The target was a DUF2513 domain-containing protein from Enterobacterales. Its binding site combined helices bearing acidic and hydrophobic side chains with a set of mostly polar loops.

Target sequence: MSTTNIDRFNEIVGVILGLLYESFPLKTDLMAVDVVGKETETNYFSEHDSEVILTVSDDDAIFYLDTIDWLKESGYLTGQRSSDGIHNVVLTAKGLEVLNATPESLGLPLGVKIVNSVKSEGKEALRSLVSQALGIGLQYVTRGIL

The starting binder, an antibody Fv: VH: QVQLQESGPGLVKPSETLSLTCTVSGFPVSRFAMHWVRQAPGKGLEWLGVIDNKGKPNYNTPFTSRLTISVDTSKNQFSLKLSSVTAADTAVYYCARLFTQFDHHWGQGTLVTVSS VL: EIVLTQSPDFQSVTPKEKVTITCRASQSISKVLHWYQQKPDQSPKLLIKHAKKLVSGIPSRFSGSGSGTDFTLTINSLEAEDAATYYCQQDIGDYPTFGQGTKLEIK

Here is the predicted structure of the unmutated complex.
């Protein structure tokens, strides 16, 4: 069946949050090709010499940029937006707190589970973990943490 | 294949409004930030402004009172209007998508001369 | 506004020599600095993105370096076709800005 926008969003969020959790507190750059890039071409320079090209469709690039903007506006990360990515990115206190949350059923922080799920490419597990993380982030806002 | 092409009058009289259109093929114009850049004869590149993928313009400070950038999604075009022009506005005008994840996309440029 | 200052404004160069062009930003722009080549009567052509990343199809004699405020474009072993005007551009400030340009001519 086709992938919904919320499924695409959750998968991309998982990759982004996983990268930022692993690099925390170091600032990093996140370009669309790093998150949603796909192998699409092989350039041949000679019979025995070639190069693999990573590319991003226009649709995937825009969806990535909209996802990044939402995460920034929602308070999960900080960074400086350029035309095709975001720079000097790091998790906010909210982002880190959400990813350090350890639901009893998981036994490990959500951030650790997300990083592991990204590496195994288990998309359904990743989408579920991200939904839990964002749900906690919503409760953080609605409960008024002082 | 991506193409950007500027069009409009090559000659504009002083005090009138310079009006240009960029026709875009290969991607939806409303999905990206789209830029106007100009270059006076023998001079460097000058950024004029942008319209983002939400339709919000941002203009270079000297032009904020004279410049309007708009988008027409039905024709896949975006446009520039610069009012109250003088000879100092004589330049080649480029439309561009400055999205560097792929190849850069600049139009060919169109010369606009401001003269009586 | 982030001002980019290039040096030199003009240089007459001999083929096969190494050429260095610098770009200095008025404040830190991290690595978000792009280099363009523009030949007469042509639109600008992107050479290097994000300070160091060579664009596909651009000859390997072109390279870029730098971070923060000081950036360099290098042409190792200049060729006649490299005669052009070169611009740096930043893309992290409130809006993009360009350096004033560096014109290279062949002796």
């Amino acid at each position: 069946m086709s992938t919904t926008n919320i499924d695409r969003f959750n998968e991309i969020v998982g990759v982004i949050l996983g990268l930022l959790y692993e690099s925390f507190p170091l600032k990093t750059d996140l370009m669309a090709v790093d998150v949603v890039g796909k192998e699409t071409e092989t350039n041949y320079f000679s019979e025995h010499d070639s190069e693999v090209i990573l590319t991003v469709s226009d649709d995937d690039a825009i969806f990535y940029l909209d996802t990044i903007d939402w995460l920034k506006e929602s308070g999960y990360l900080t960074g400086q937006r350029s035309s095709d990515g975001i720079h000097n990115v790091v998790l906010t206190a909210k982002g880190l707190e959400v990813l350090n949350a350890t639901p009893e059923s998981l036994g490990l922080p959500l951030g650790v589970k997300i990083v592991n799920s990204v590496k195994s490419e288990g998309k359904e597990a990743l989408r579920s973990l991200v939904s839990q993380a964002l749900g906690i982030g919503l409760q953080y806002v609605t409960r008024g943490i002082l | 294949q991506v193409q950007l092409q500027e069009s409009g009058p090559g000659l504009v009289k002083p005090s009138e409004t310079l009006s240009l259109t960029c026709t875009v093929s290969g991607f939806p114009v409303s999905r990206f930030a789209m830029h106007w850049v100009r270059q006076a004869p023998g001079k460097g590149l000058e950024w004029l402004g942008v319209i983002d993928n939400k339709g919000k313009p941002n203009y270079n400070t000297p032009f904020t009172s004279r410049l309007t950038i708009s988008v027409d999604t039905s024709k896949n075009q975006f446009s520039l209007k610069l009012s109250s022009v003088t000879a100092a506005d004589t330049a080649v005008y480029y439309c561009a998508r400055l999205f560097t994840q792929f190849d850069h996309h600049w139009g060919q440029g169109t010369l606009v001369t401001v003269s009586s | 506004e982030i001002v980019l200052t290039q040096s030199p404004d003009f240089q007459s160069v001999t083929p096969k020599e190494k050429v260095t062009i610098t770009c200095r930003a008025s404040q830190s722009i991290s690595k978000v600095l792009h280099w363009y080549q523009q030949k007469p009567d042509q639109s600008p052509k992107l050479l290097i993105k994000h300070a160091k990343k060579l664009v596909s199809g651009i000859p390997s004699r072109f390279s870029g370096s730098g971070s923060g405020t000081d950036f360099t474009l290098t042409i190792n072993s200049l060729e006649a076709e490299d005669a052009a005007t070169y611009y740096c551009q930043q893309d992290i400030g409130d809006y993009p800005t360009f350096g004033q340009g560096t014109k290279l001519e062949i002796k």

Numbering runs sequentially along each chain. At the start, VH R31, K54 and R97 formed salt bridges with target D59, D66 and D58, respectively, while VH F32 and F99 lay against the hydrophobic patch of target A61, I62 and L65. VL met the target between Q80 and H87.

All structures and changes in binding described here were computed, and none was measured. A script made each candidate by mutating the parent sequence, the best design up to that point.

## Candidate 1

Three mutations came together: D to K at VH position 103, K to R at VL position 53, and G to N at VL position 93. None of the original residues had a steady contact with the target.

Predicted affinity increased, and this became the parent sequence. VL R53 formed a salt bridge with target D34, and VL N93 rested against target Q80 while hydrogen bonding, backbone to backbone, with target R81. VH K103 made no steady contact, though its positive charge may have suited the acidic site. The gain could not be assigned to any one mutation.

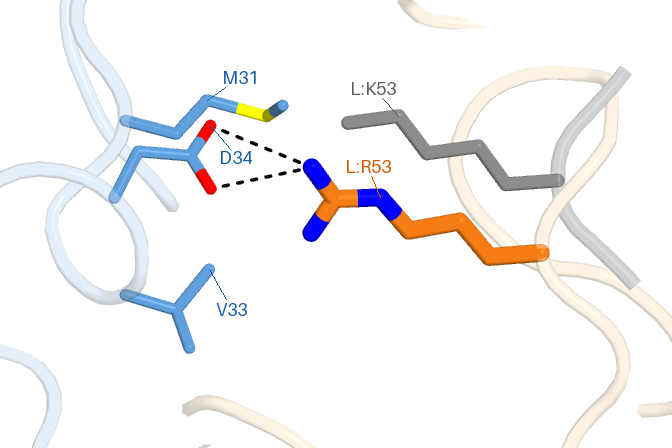
K to R at VL position 53 near target M31, V33 and D34, with the old side chain gray, the new one orange and target residues blue. Dashes in these pictures mark polar contacts in a single prediction; the text counts only contacts that most of the models share.

## Candidate 2

The mutation was D to Y at VL position 94. The aspartate had touched target S82 and hydrogen bonded to the backbones of target R81 and S83.

This was a poorer predicted binder and was dropped. Tyrosine lay along all three residues and hydrogen bonded to R81, but the earlier backbone bonds were gone. Those may have mattered more than the surface a large ring could cover.

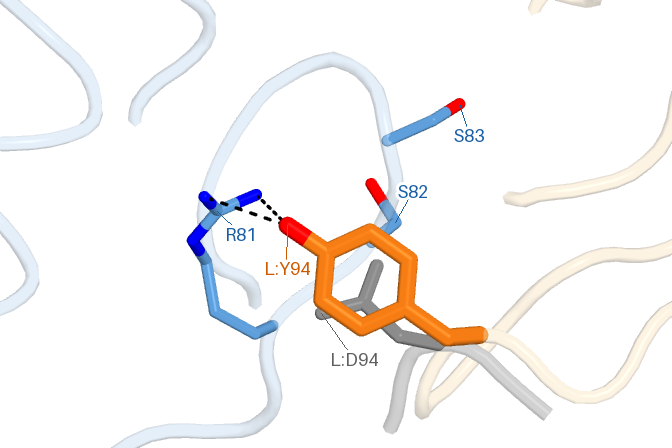
D to Y at VL position 94, beside target R81, S82 and S83.

## Candidate 3

Next came S to N at VL position 30, in CDR-L1, where serine had hydrogen bonded to target D29.

Predicted affinity decreased sharply, so serine stayed. The antibody could not be placed reliably on the target, leaving no contacts to inspect. Asparagine can also donate hydrogen bonds, but perhaps it was too long to replace the small hydroxyl.

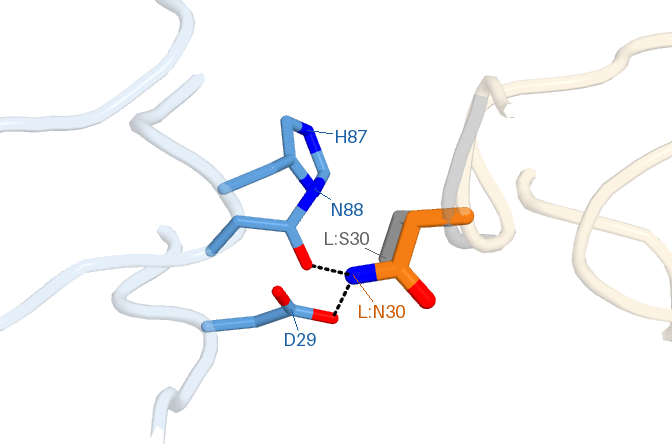
S to N at VL position 30, with target D29, H87 and N88.

## Candidate 4

This candidate changed VL alone: V to Y at position 32, I to Q at position 92, and D to Q at position 94. The valine and isoleucine had both leaned on target H87, and the aspartate had held target R81 through S83.

The result was a far poorer predicted binder, with no trustworthy bound arrangement, and it was discarded. Added bulk and polarity may have spoiled the fit around target H87, although losing the aspartate could also have contributed.

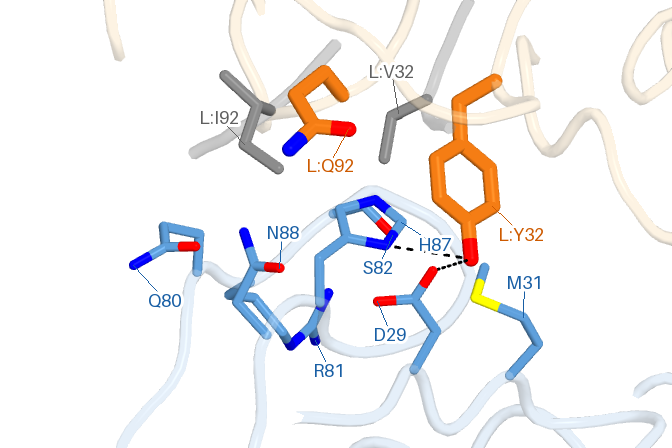
V to Y at VL position 32 and I to Q at VL position 92, near target M31, Q80 and H87.

## Candidate 5

The mutations were N to V at VH position 53, K to H at VH position 103, and I to T at VL position 92. Only the isoleucine had a steady partner, target H87.

A large decrease in predicted affinity left the parent sequence in place. The modelled complex was too uncertain to interpret. Reduced positive charge and a smaller hydrophobic surface against H87 were both plausible causes.

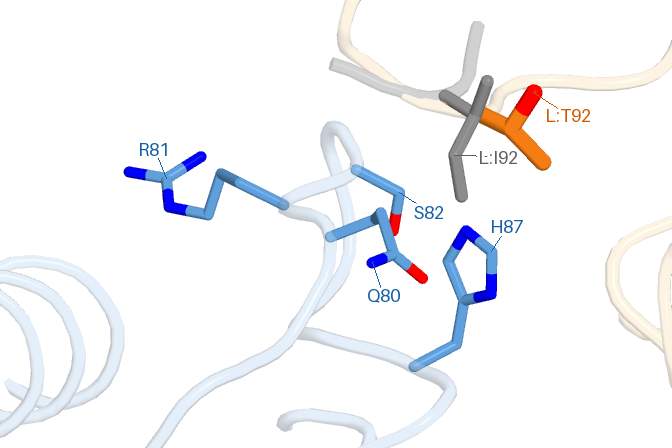
I to T at VL position 92, with target Q80, R81, S82 and H87.

## Candidate 6

Here the mutation was N to D at VL position 93. The asparagine had touched target Q80 and shared a backbone hydrogen bond with target R81.

Predicted affinity was essentially unchanged, and asparagine was kept. Aspartate lost the Q80 contact but retained the backbone bond, suggesting that the side-chain amide contributed little.

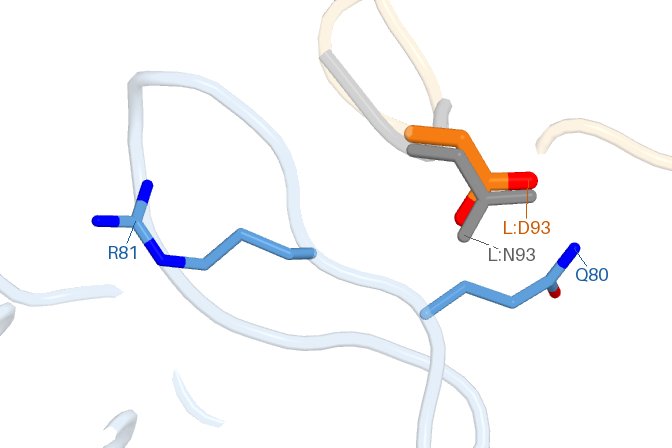
N to D at VL position 93, beside target Q80 and R81.

## Candidate 7

VH took F to H at position 99 and T to R at position 100, alongside D to E at VL position 94. In the parent sequence, the two VH residues only grazed target S83 and D84, respectively, while the aspartate engaged target R81 through S83.

Predicted affinity decreased steeply, and none of these was retained. No dependable binding geometry emerged. Putting a more polar ring and a long, charged side chain into CDR-H3 may have disturbed its fit, but the VL mutation could not be ruled out.

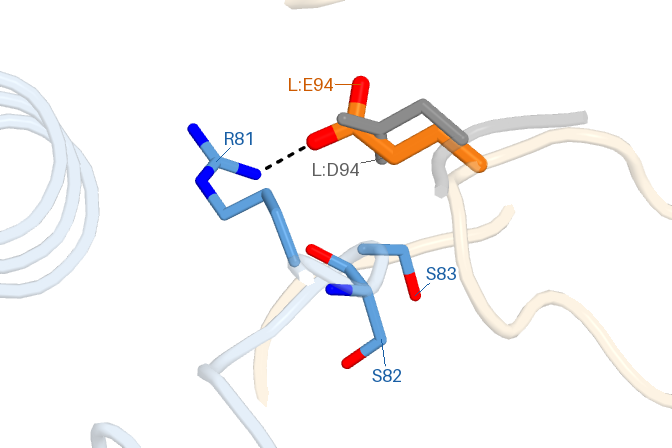
D to E at VL position 94, next to target R81, S82 and S83.

## Candidate 8

All three mutations fell in CDR-H3 of VH: T to V at position 100, Q to D at position 101, and H to R at position 104. The threonine had brushed target D84. The glutamine had contacted target V56 and A61 and made a backbone hydrogen bond to D84, while the histidine had no steady partner.

This was a better predicted binder, and all three were carried forward. VH V100 nestled against target A32 and A61, and VH D101 touched target V33 while keeping the backbone bond. VH R104 hydrogen bonded to target S83 and formed a salt bridge with D84. Matching valine to alanines and arginine to an acid probably helped, though neither was tested alone.

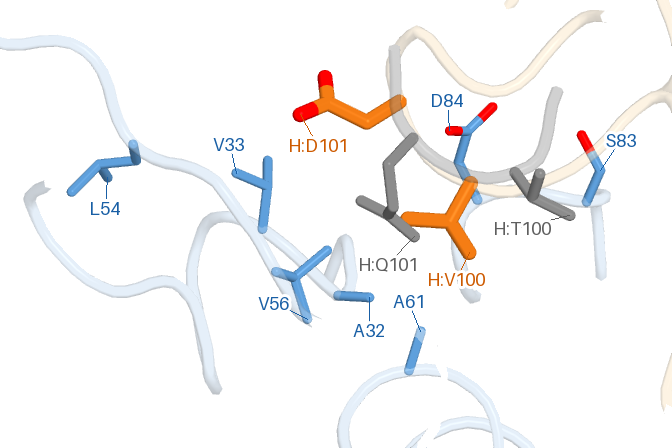
T to V at VH position 100 and Q to D at VH position 101, among target A32, V33, A61 and D84.

## Candidate 9

The single mutation was R to K at VH position 31. Arginine had formed a salt bridge with target D59 and lain against target I62.

Predicted affinity held about level, and the parent sequence stood. Lysine kept the I62 contact without the salt bridge, hinting that the hydrocarbon stem shared by both side chains was enough.

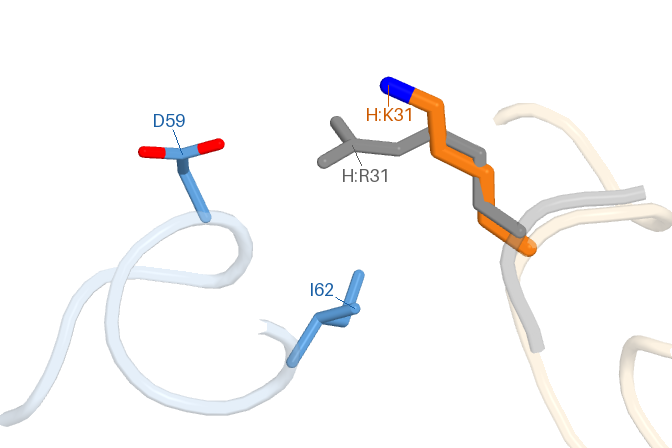
R to K at VH position 31, beside target D59 and I62.

## Candidate 10

This candidate combined N to S at VH position 53, I to L at VL position 92, and D to Y at VL position 94. The asparagine had skimmed target I62 and D66, and the isoleucine had contacted target Q80 and H87. The aspartate had touched target S82 and held R81 through a backbone bond and a salt bridge.

It was a comparable predicted binder and was not adopted. Serine found no steady partner, leucine kept the isoleucine's contacts, and tyrosine touched and hydrogen bonded to R81. VH K54 lost its salt bridge with target D66. Gains and losses may have cancelled.

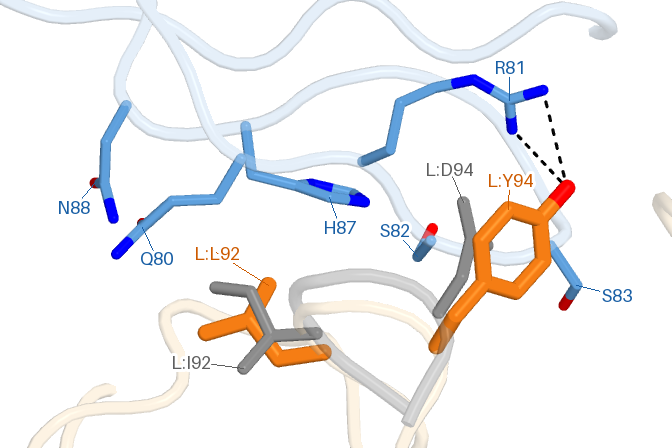
I to L at VL position 92 and D to Y at VL position 94, with target Q80, R81 and H87.

## Candidate 11

Now I to L at VL position 92 appeared alone, at the spot contacting target Q80 and H87.

Predicted affinity increased, and leucine joined the parent sequence. It touched the same residues, and VL D94 lost its salt bridge with target R81, so the contacts did not explain the gain. Leucine branches farther from the backbone and may simply have fitted more comfortably.

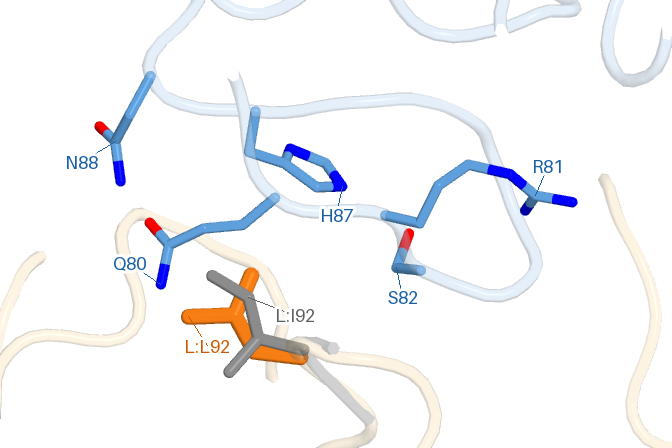
I to L at VL position 92, near target Q80 and H87.

## Candidate 12

R to K at VH position 31 returned on the updated parent sequence, where arginine still met target D59 and I62.

Again predicted affinity scarcely moved, and arginine remained. Lysine contacted only I62, supporting the inference that this salt bridge was dispensable.

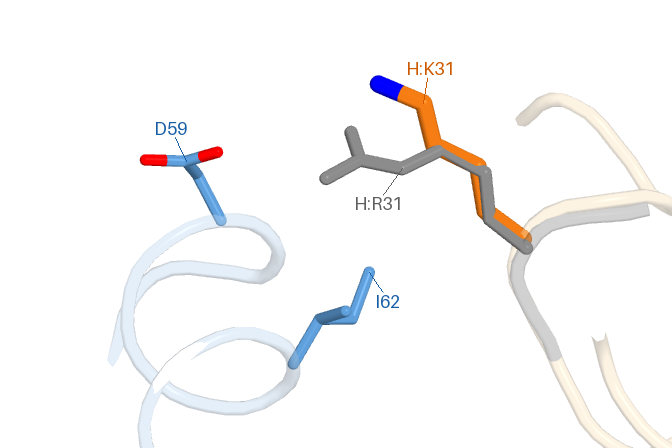
R to K at VH position 31, with target D59 and I62.

## Candidate 13

VH received R to K at position 31, F to L at position 99, and V to G at position 100. The arginine had met target D59 and I62, the phenylalanine target A61 and L65, and the valine target A32, A61 and D84.

This proved a much poorer predicted binder and was set aside. Lysine kept only I62, leucine just grazed target S83, and glycine made a backbone hydrogen bond to S83. VH R104 also lost its salt bridge with target D84. Since the lysine alone had been neutral, lost hydrophobic contact at VH positions 99 and 100 was the likely cause.

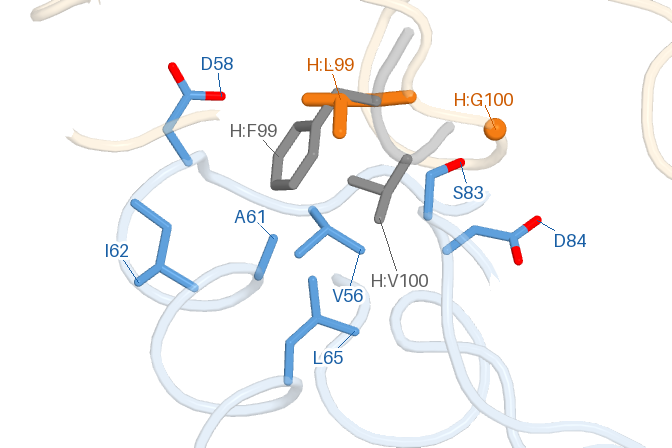
F to L at VH position 99 and V to G at VH position 100, near target A61, L65, S83 and D84.

## Candidate 14

The mutation was N to L at VH position 53, where asparagine had lightly touched target D66.

Predicted affinity decreased, so the parent sequence was retained. Leucine made no steady contact, and VL K49 lost a salt bridge with target D84 as other contacts appeared, including VL S60 against target F45. The antibody may have shifted, but nothing local explained the decline.

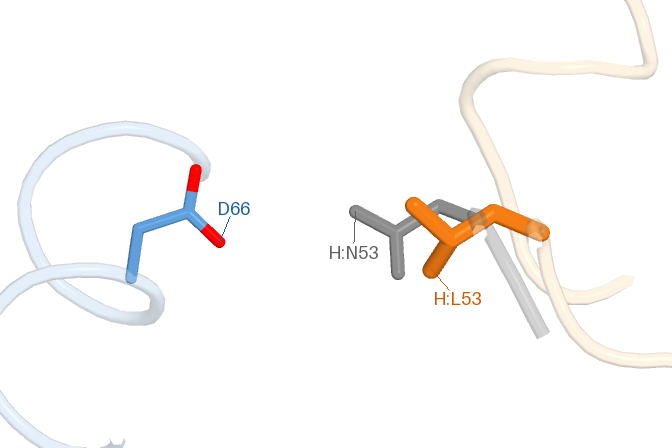
N to L at VH position 53, beside target D66.

## Candidate 15

R to K at VH position 31 came with F to D at VH position 102 and Y to R at VL position 95. The arginine had contacted target D59 and I62, while neither aromatic residue had a steady target contact.

There was no clear change in predicted affinity, and the mutations were not kept. Lysine again touched only I62. The other two positions still lacked steady partners, which probably explained their tolerance.

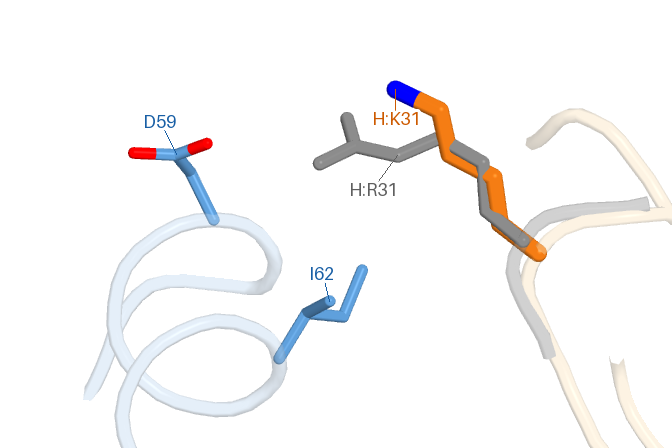
R to K at VH position 31, next to target D59 and I62.

## What the predictions favored

Candidate 11 was the best overall and a far better predicted binder than the start. It combined its leucine with the mutations of candidates 1 and 8, and its interface was modelled with moderate confidence.

Final sequence: VH: QVQLQESGPGLVKPSETLSLTCTVSGFPVSRFAMHWVRQAPGKGLEWLGVIDNKGKPNYNTPFTSRLTISVDTSKNQFSLKLSSVTAADTAVYYCARLFVDFKRHWGQGTLVTVSS VL: EIVLTQSPDFQSVTPKEKVTITCRASQSISKVLHWYQQKPDQSPKLLIKHAKRLVSGIPSRFSGSGSGTDFTLTINSLEAEDAATYYCQQDLNDYPTFGQGTKLEIK

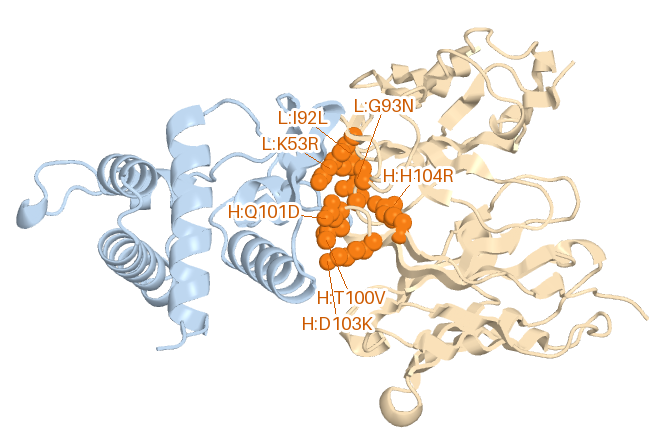
The whole final complex, with the target pale blue, the binder pale orange and side chains that differ from the start as orange spheres.

The predictions favored a hydrophobic core in VH: aromatic F32 against target I62, aromatic F99 against target A61 and L65, and compact V100 against target A32 and A61. Around it, they favored basic side chains facing acids, with VH R97 and K103 at target D58, and VH R104 and VL K49 at target D84. VH position 31 accepted either arginine or lysine.

In VL, they favored a small hydroxyl at position 30 for target D29, and aliphatic V32 and L92 around target H87. VL N93 and D94 supplied backbone hydrogen bonds to target R81, with aspartate also tolerated at position 93.

The single mutations to avoid were asparagine at VL position 30, tyrosine at VL position 94 and leucine at VH position 53. On the less direct evidence of combined mutations, the predictions also disfavored shrinking the hydrophobic residues at VH positions 99 and 100, or putting more polar ones there or beside target H87.